A leucine on a helix of the target, a baseplate assembly protein, sits amid a cluster of side chains from the second and third helices of a 75-residue minibinder. All structures and binding effects described here are computed predictions, not measurements.

Target: MTTRYTGMNPDGTGNLNDMEHLKQSVRDILTTPLASRVMRREYGSLVPDLIDEPMNNTTRLQCMSAAVIALTRWEPRIALDAIDVVWKAGGRAGVTLSGTVMQTMQNVELTITLRE

Starting binder: SSKEKMKEILDDAKELVKEFEDDPDGIPGAFTEGTHQMKKLLESGEPSDEEAEELVEMFIKAFIEIQKEYRERLQ

In silico complex, binder last:
Amino acid sequence: MTTRYTGMNPDGTGNLNDMEHLKQSVRDILTTPLASRVMRREYGSLVPDLIDEPMNNTTRLQCMSAAVIALTRWEPRIALDAIDVVWKAGGRAGVTLSGTVMQTMQNVELTITLRE
Amino acid sequence: SSKEKMKEILDDAKELVKEFEDDPDGIPGAFTEGTHQMKKLLESGEPSDEEAEELVEMFIKAFIEIQKEYRERLQ
Repeated sequence: MTTRYTGMNPDGTGNLNDMEHLKQSVRDILTTPLASRVMRREYGSLVPDLIDEPMNNTTRLQCMSAAVIALTRWEPRIALDAIDVVWKAGGRAGVTLSGTVMQTMQNVELTITLRE
Repeated sequence: SSKEKMKEILDDAKELVKEFEDDPDGIPGAFTEGTHQMKKLLESGEPSDEEAEELVEMFIKAFIEIQKEYRERLQ
């Protein structure tokens, strides 16, 4: 049995295993297309569907809103503080977000590659 | 003005969040509706590109603050 999250880290981050699970949950939510034929058809976000659209203010709005909506719905342990969506040449795109873990008040920052 | 229209969209979203605060689908739906209304505003041609960029930033920031307020009620 290896399901412990010991408080062995000395750097003030609390429980490292819980933080990594939280980061993975955020990545999963944002990269899972809605209505994929996996468990919970409503799980995920519209972000994967939006990333192929033209890079403009409307698509940026939709993408950032989709991320906030999905995280509010599926990951209540993080309070989102900021989000930015970056489109790069060649159809590459990513999301940078920061938030606060409600249980520990620790800051978390993630960069998620949505399209290579 | 486009800022006044955005504030109306945000006010409507806040009222929907308040009305449906106990419904797990209601709050995401309120924000989805607010985003649709913002999309209509941006596509209307009324704001310039620079105004549209500012409006998106303001809306998302306000949206995040509403989400934080809702989260506090759940705790």

That leucine is L61. The site continues along the target's helix through S65 and I69 to R73, and takes in a strand running from I78 to I83. Each variant is built on the best design so far, called the reference, and compared with it.

## Variant 1: K68V

With K68V, the predicted interaction is essentially undisturbed. The lysine, on the binder's third helix, forms a salt bridge with target D81, whereas valine only grazes target L80. This charge pair seems dispensable, and the reference stays.

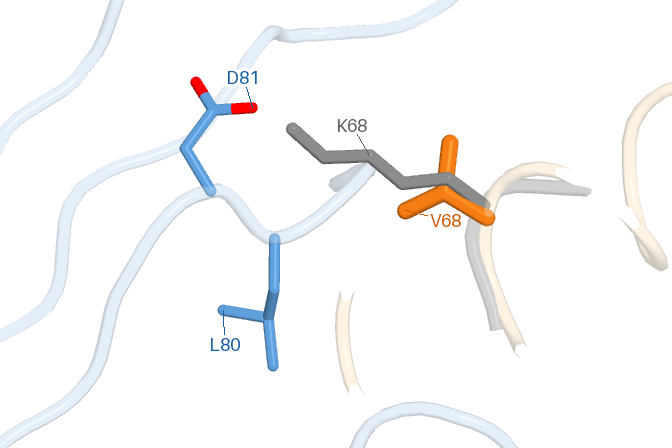
K68V beside target L80 and D81, with the old side chain gray, the new one orange and target residues blue. Dashes in these pictures mark polar contacts in a single prediction; the text counts only contacts that most of the models share.

## Variant 2: F63K

F63K appears highly detrimental to predicted binding. The phenylalanine, also on the third helix, has no steady target contact, while lysine reaches target S65, V68 and I69. The added contact probably places a charge in largely nonpolar surroundings, and the binder may also lose internal packing. F63 stays.

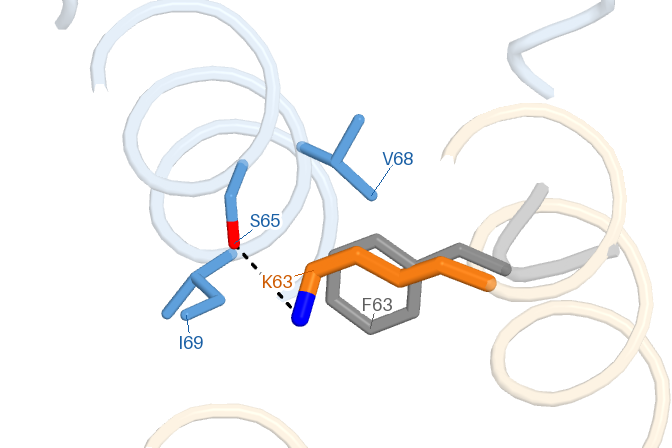
F63K with target S65, V68 and I69.

## Variant 3: F31M

F31M in the binder's second helix is expected to raise affinity for the target. Phenylalanine rests against target I69; methionine keeps that contact and adds S65 and V68. A flexible nonpolar chain plausibly follows this helical surface better than a rigid ring. This variant becomes the reference.

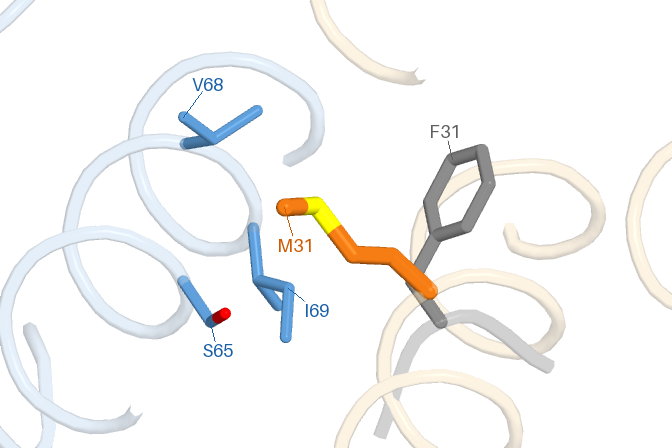
F31M with target S65, V68 and I69.

## Variant 4: I60L

For predicted binding, I60L is neutral. Both isomers lie against target M64 and S65, although binder I64 loses contact with target L80. Either branching pattern seems to serve here, and I60 is retained.

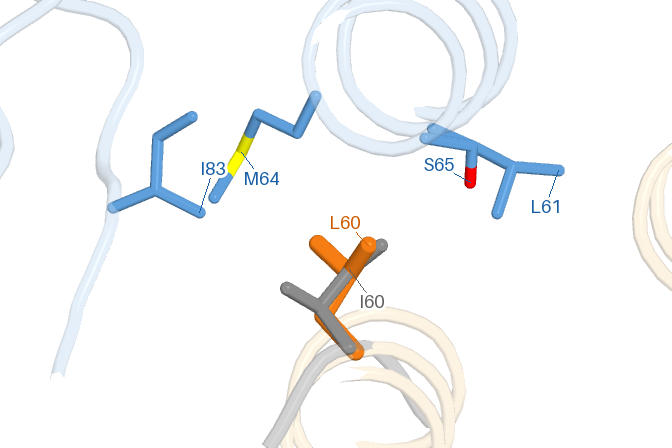
I60L with target L61, M64, S65 and I83.

## Variant 5: P28I

In our computational screen, P28I is predicted to strengthen binding. Proline, in the second helix, touches target T72 and R73, and isoleucine extends this to I69, likely covering more nonpolar surface. Elsewhere, binder Q67 gains contact with target V68 and a hydrogen bond to the I78 backbone, while binder D25 loses its salt bridge to R73. P28I is carried forward.

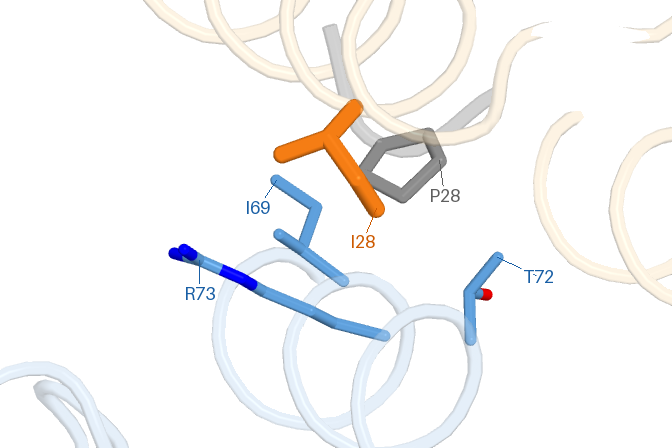
P28I with target I69, T72 and R73.

## Variant 6: T35H

Carrying T35H, the binder is predicted to bind less well than the reference. Like threonine, histidine hydrogen-bonds to target S65, and it also reaches L61 and Q62. Binder M31 and F63 gain contacts too, so the contacts alone do not explain the decline. The ring may be too bulky or costly to bury. T35 stays.

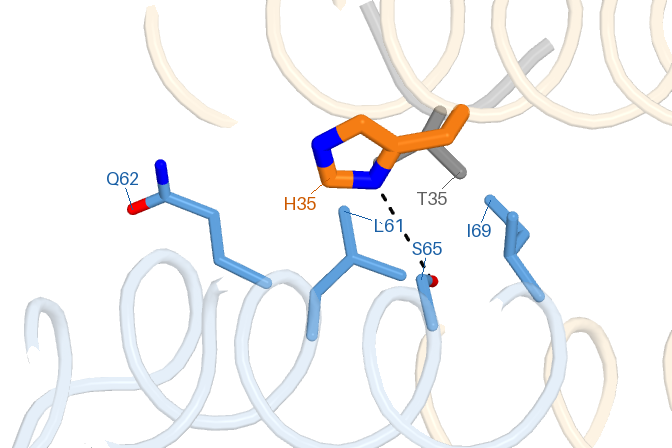
T35H with target L61, Q62, S65 and I69.

## Variant 7: K68R

K68R leaves the modelled interaction about as it was. Arginine keeps the salt bridge to target D81, touches A79, and hydrogen-bonds to T100 and the L80 backbone. As with valine, the position seems to matter little, perhaps because water competes for these polar groups. The reference is unchanged.

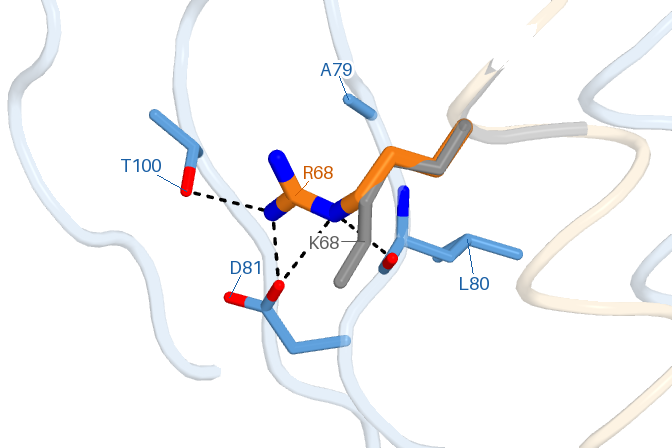
K68R with target A79, L80, D81 and T100.

## Variant 8: P24I, F63L and R71I

Together, P24I, F63L and R71I appear beneficial to predicted binding. Isoleucine at 24 meets target T72 and R73, where proline had no steady contact. Leucine at 63 touches target S65, as phenylalanine does in the reference. At 71, isoleucine gives up arginine's contact with T72 and its hydrogen bonds to the target backbone at L71, T72, E75 and P76, but stays against P76, A79 and M102.

The salt bridge from binder D25 to R73 returns, and binder V56 leaves target N57. Nonpolar coverage at this end of the site may account for the gain, though no single replacement can be credited. All three enter the reference.

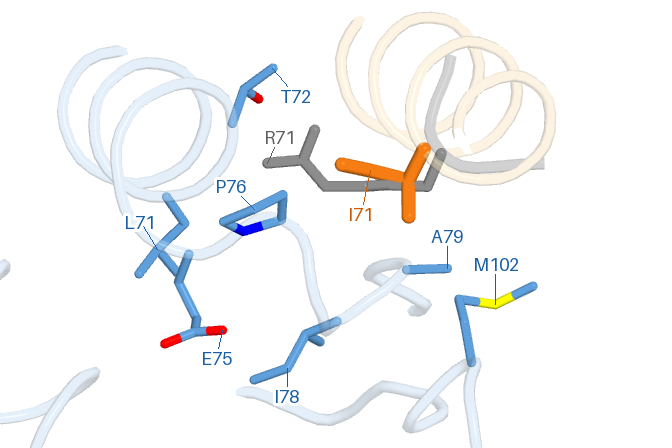
R71I with target L71, T72, E75, P76, I78, A79 and M102.

## Variant 9: D25P

D25P in the binder is expected to leave affinity intact. Aspartate pairs with target R73, while proline makes no steady contact. This salt bridge apparently contributes little, consistent with its loss in the improved P28I variant. D25 remains.

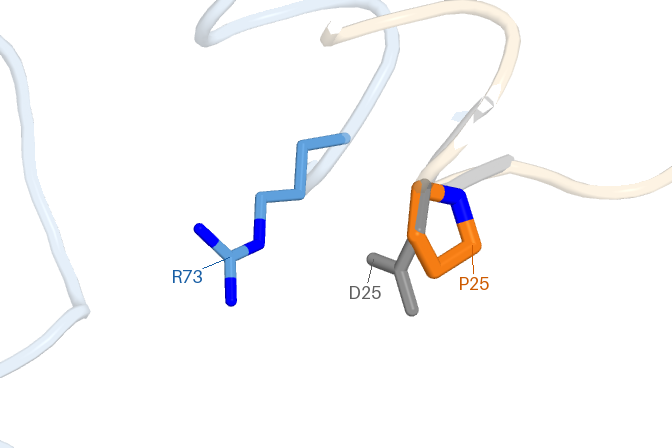
D25P with target R73.

## Variant 10: L42V, F59W and L63F

For modelled binding, the combination of L42V, F59W and L63F is neutral. Position 42 trades target L61 for N57. Tryptophan at 59 keeps L61 and hydrogen-bonds to S65, while phenylalanine at 63 adds V68 and I69. However, binder T35 loses both its L61 contact and its hydrogen bond to S65. Gains and losses may cancel, and none of the replacements is kept.

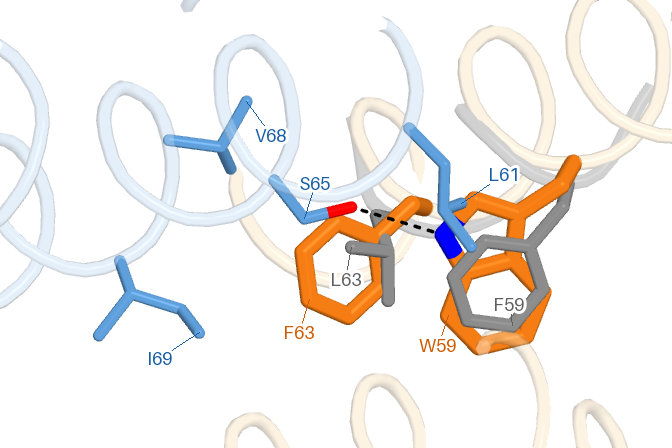
L63F and F59W with target L61, S65, V68 and I69.

## Variant 11: K39S

The calculations predict that K39S leaves binding about the same. Lysine lies along target T58 and Q62; the shorter serine hydrogen-bonds to Q62, while binder E43 picks up T58. This polar patch seems to accept either arrangement, and K39 stays.

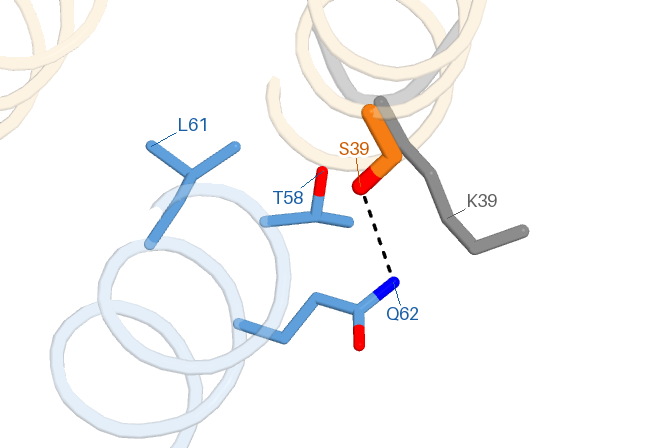
K39S with target T58, L61 and Q62.

## Variant 12: E43N, V56W and K68H

Carrying E43N, V56W and K68H, the binder is impaired in predicted binding. Asparagine hydrogen-bonds to target T58, which glutamate only brushed. Histidine exchanges the D81 salt bridge for contact with A79 and a hydrogen bond to the L80 backbone. Tryptophan spreads beyond valine's partner, L61, to R60 and M64.

Meanwhile, binder D49 and A52 lose target N57, and binder T35 loses L61. The large ring may push this end apart, but its effect is not isolated. The reference stands.

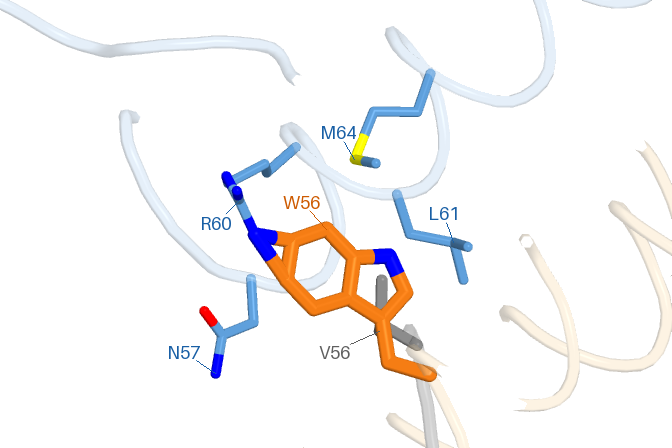
V56W with target N57, R60, L61 and M64.

## Variant 13: E43M, F59P and E72A

Due to E43M, F59P and E72A, the predicted interaction is severely undermined. Methionine settles against target T58, and position 72 remains only marginally in touch with M102. Proline still meets target L61, but binder T35 and M38 no longer do. Proline lacks the backbone NH needed in mid-helix, so distortion of the third helix is a plausible, unproven cause. The variant is dropped.

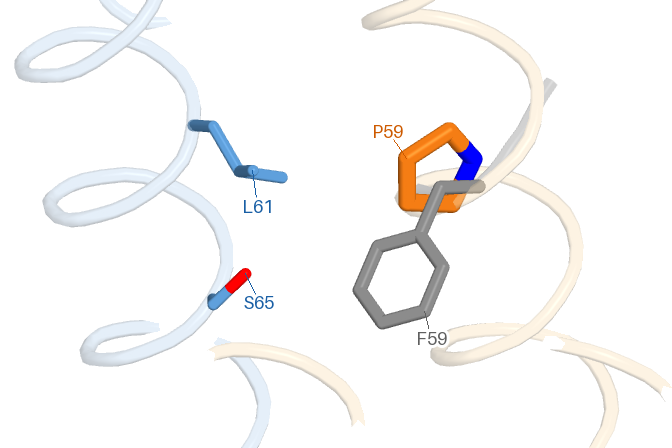
F59P with target L61 and S65.

## Variant 14: D25Q, L42H and Q67W

D25Q, L42H and Q67W together appear very detrimental to predicted binding. The complex cannot be modelled reliably, so the new contacts are unknown. In the reference, D25 pairs with target R73 and L42 touches L61, while Q67 lies against V68, T72 and L80 and hydrogen-bonds to the backbone of I78 and L80. Since D25P is tolerated, suspicion falls on the polar ring beside L61 or the bulky one at the strand. The reference is kept.

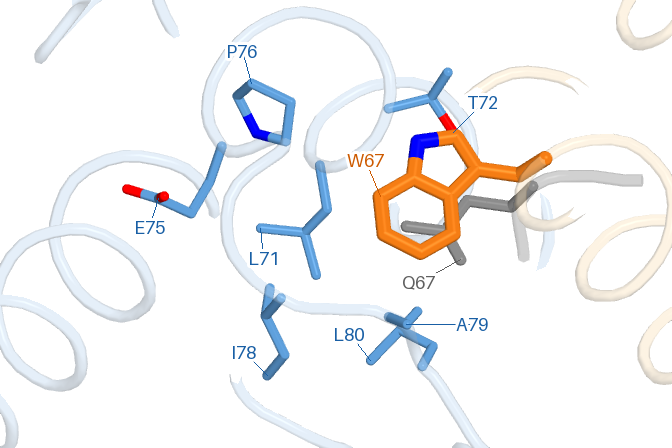
Q67W with target L71, T72, E75, P76, I78, A79 and L80.

## Variant 15: I28L

I28L in the binder is expected to preserve affinity. Leucine keeps target I69 and R73 and gains T72, just as binder I24 loses it. The two aliphatic side chains seem to offer similar coverage, and I28 stays.

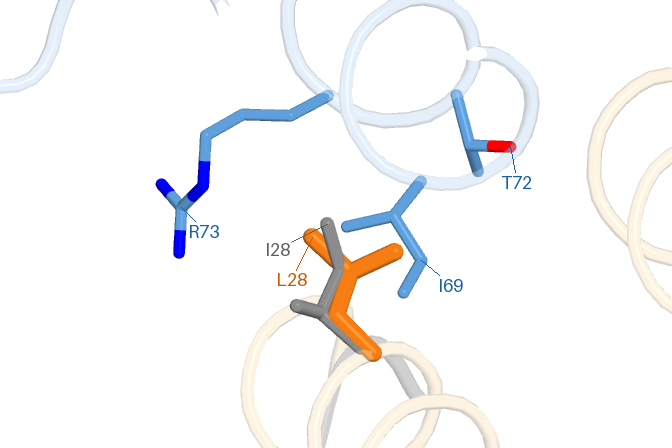
I28L with target I69, T72 and R73.

## Variant 16: E53T

For predicted binding, E53T is neutral. Glutamate, on the third helix, hardly reaches target N57, whereas threonine hydrogen-bonds to it. A bond at the rim may merely replace one with water. E53 is retained.

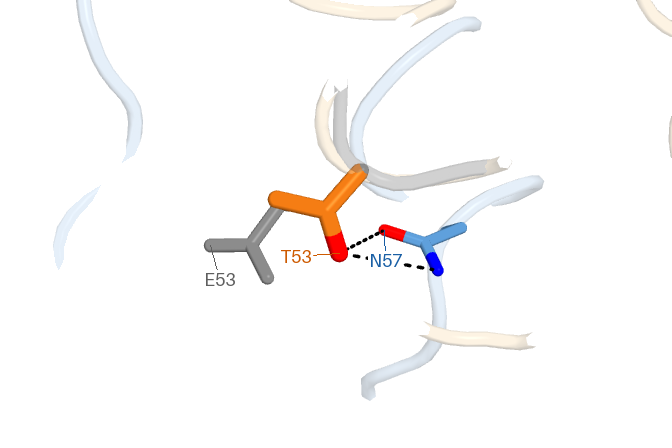
E53T with target N57.

## Variant 17: M31Y, V56I and I64N

In our screen, M31Y, V56I and I64N are predicted to weaken binding greatly. Tyrosine keeps target I69 and trades T72 for V68, while isoleucine at 56 keeps L61 and adds N57. At 64, isoleucine's contacts across target L80, D81, A82 and I83 dwindle to glancing ones with asparagine. Losing this nonpolar cover probably hurts, though the return of a ring at 31 may contribute. None is adopted.

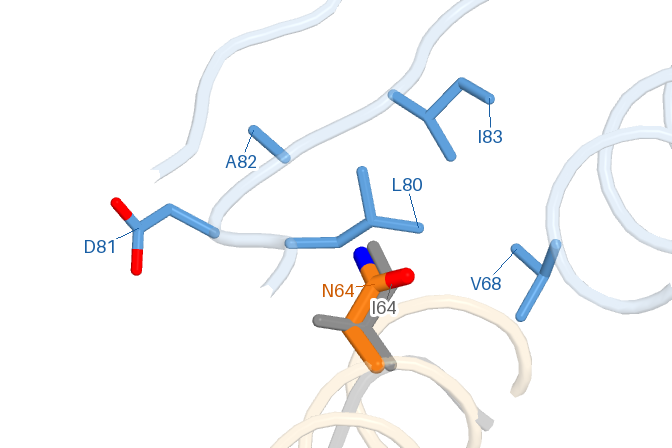
I64N with target V68, L80, D81, A82 and I83.

## The resulting design

The best design is variant 8, which carries P24I, P28I, F31M, F63L and R71I. Its interface is modelled with confidence, and it is predicted to bind far better than the start.

Final binder: SSKEKMKEILDDAKELVKEFEDDIDGIIGAMTEGTHQMKKLLESGEPSDEEAEELVEMFIKALIEIQKEYIERLQ

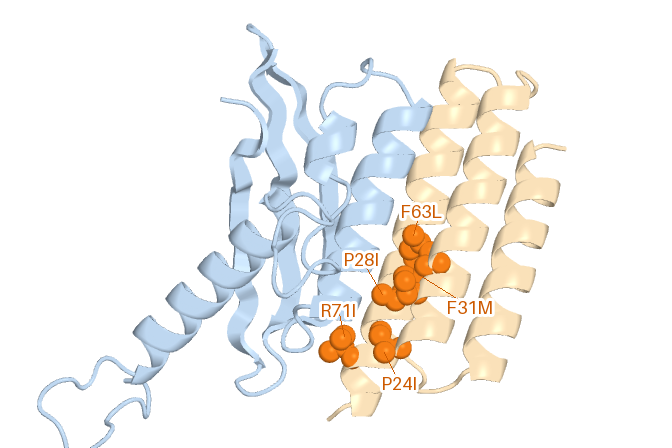
The final complex, with the target pale blue, the binder pale orange and side chains that differ from the start shown as orange spheres.

## What the target wants

The predictions favor nonpolar side chains along the target's helix. Near I69, T72 and R73, this means methionine at binder position 31 and isoleucine or leucine at 28. Isoleucines at 24 and 71 and leucine at 63 are supported as a group.

The favored design also surrounds target L61 with binder M38, L42, V56 and F59, and meets S65 with the compact, hydrogen-bonding T35. Binder I60 covers target M64, while I64 and Q67 engage the strand, through nonpolar contact and hydrogen bonds to its backbone respectively. Much of this support comes from combined replacements or from contacts alone.

Binder positions 25, 39, 53 and 68 are tolerant, and the salt bridges and extra hydrogen bonds tested there bring little predicted benefit. The predictions argue against lysine at 63 and histidine at 35. Less directly, they disfavor proline at 59, polar residues at 42 and 64, and tryptophan at 56 or 67.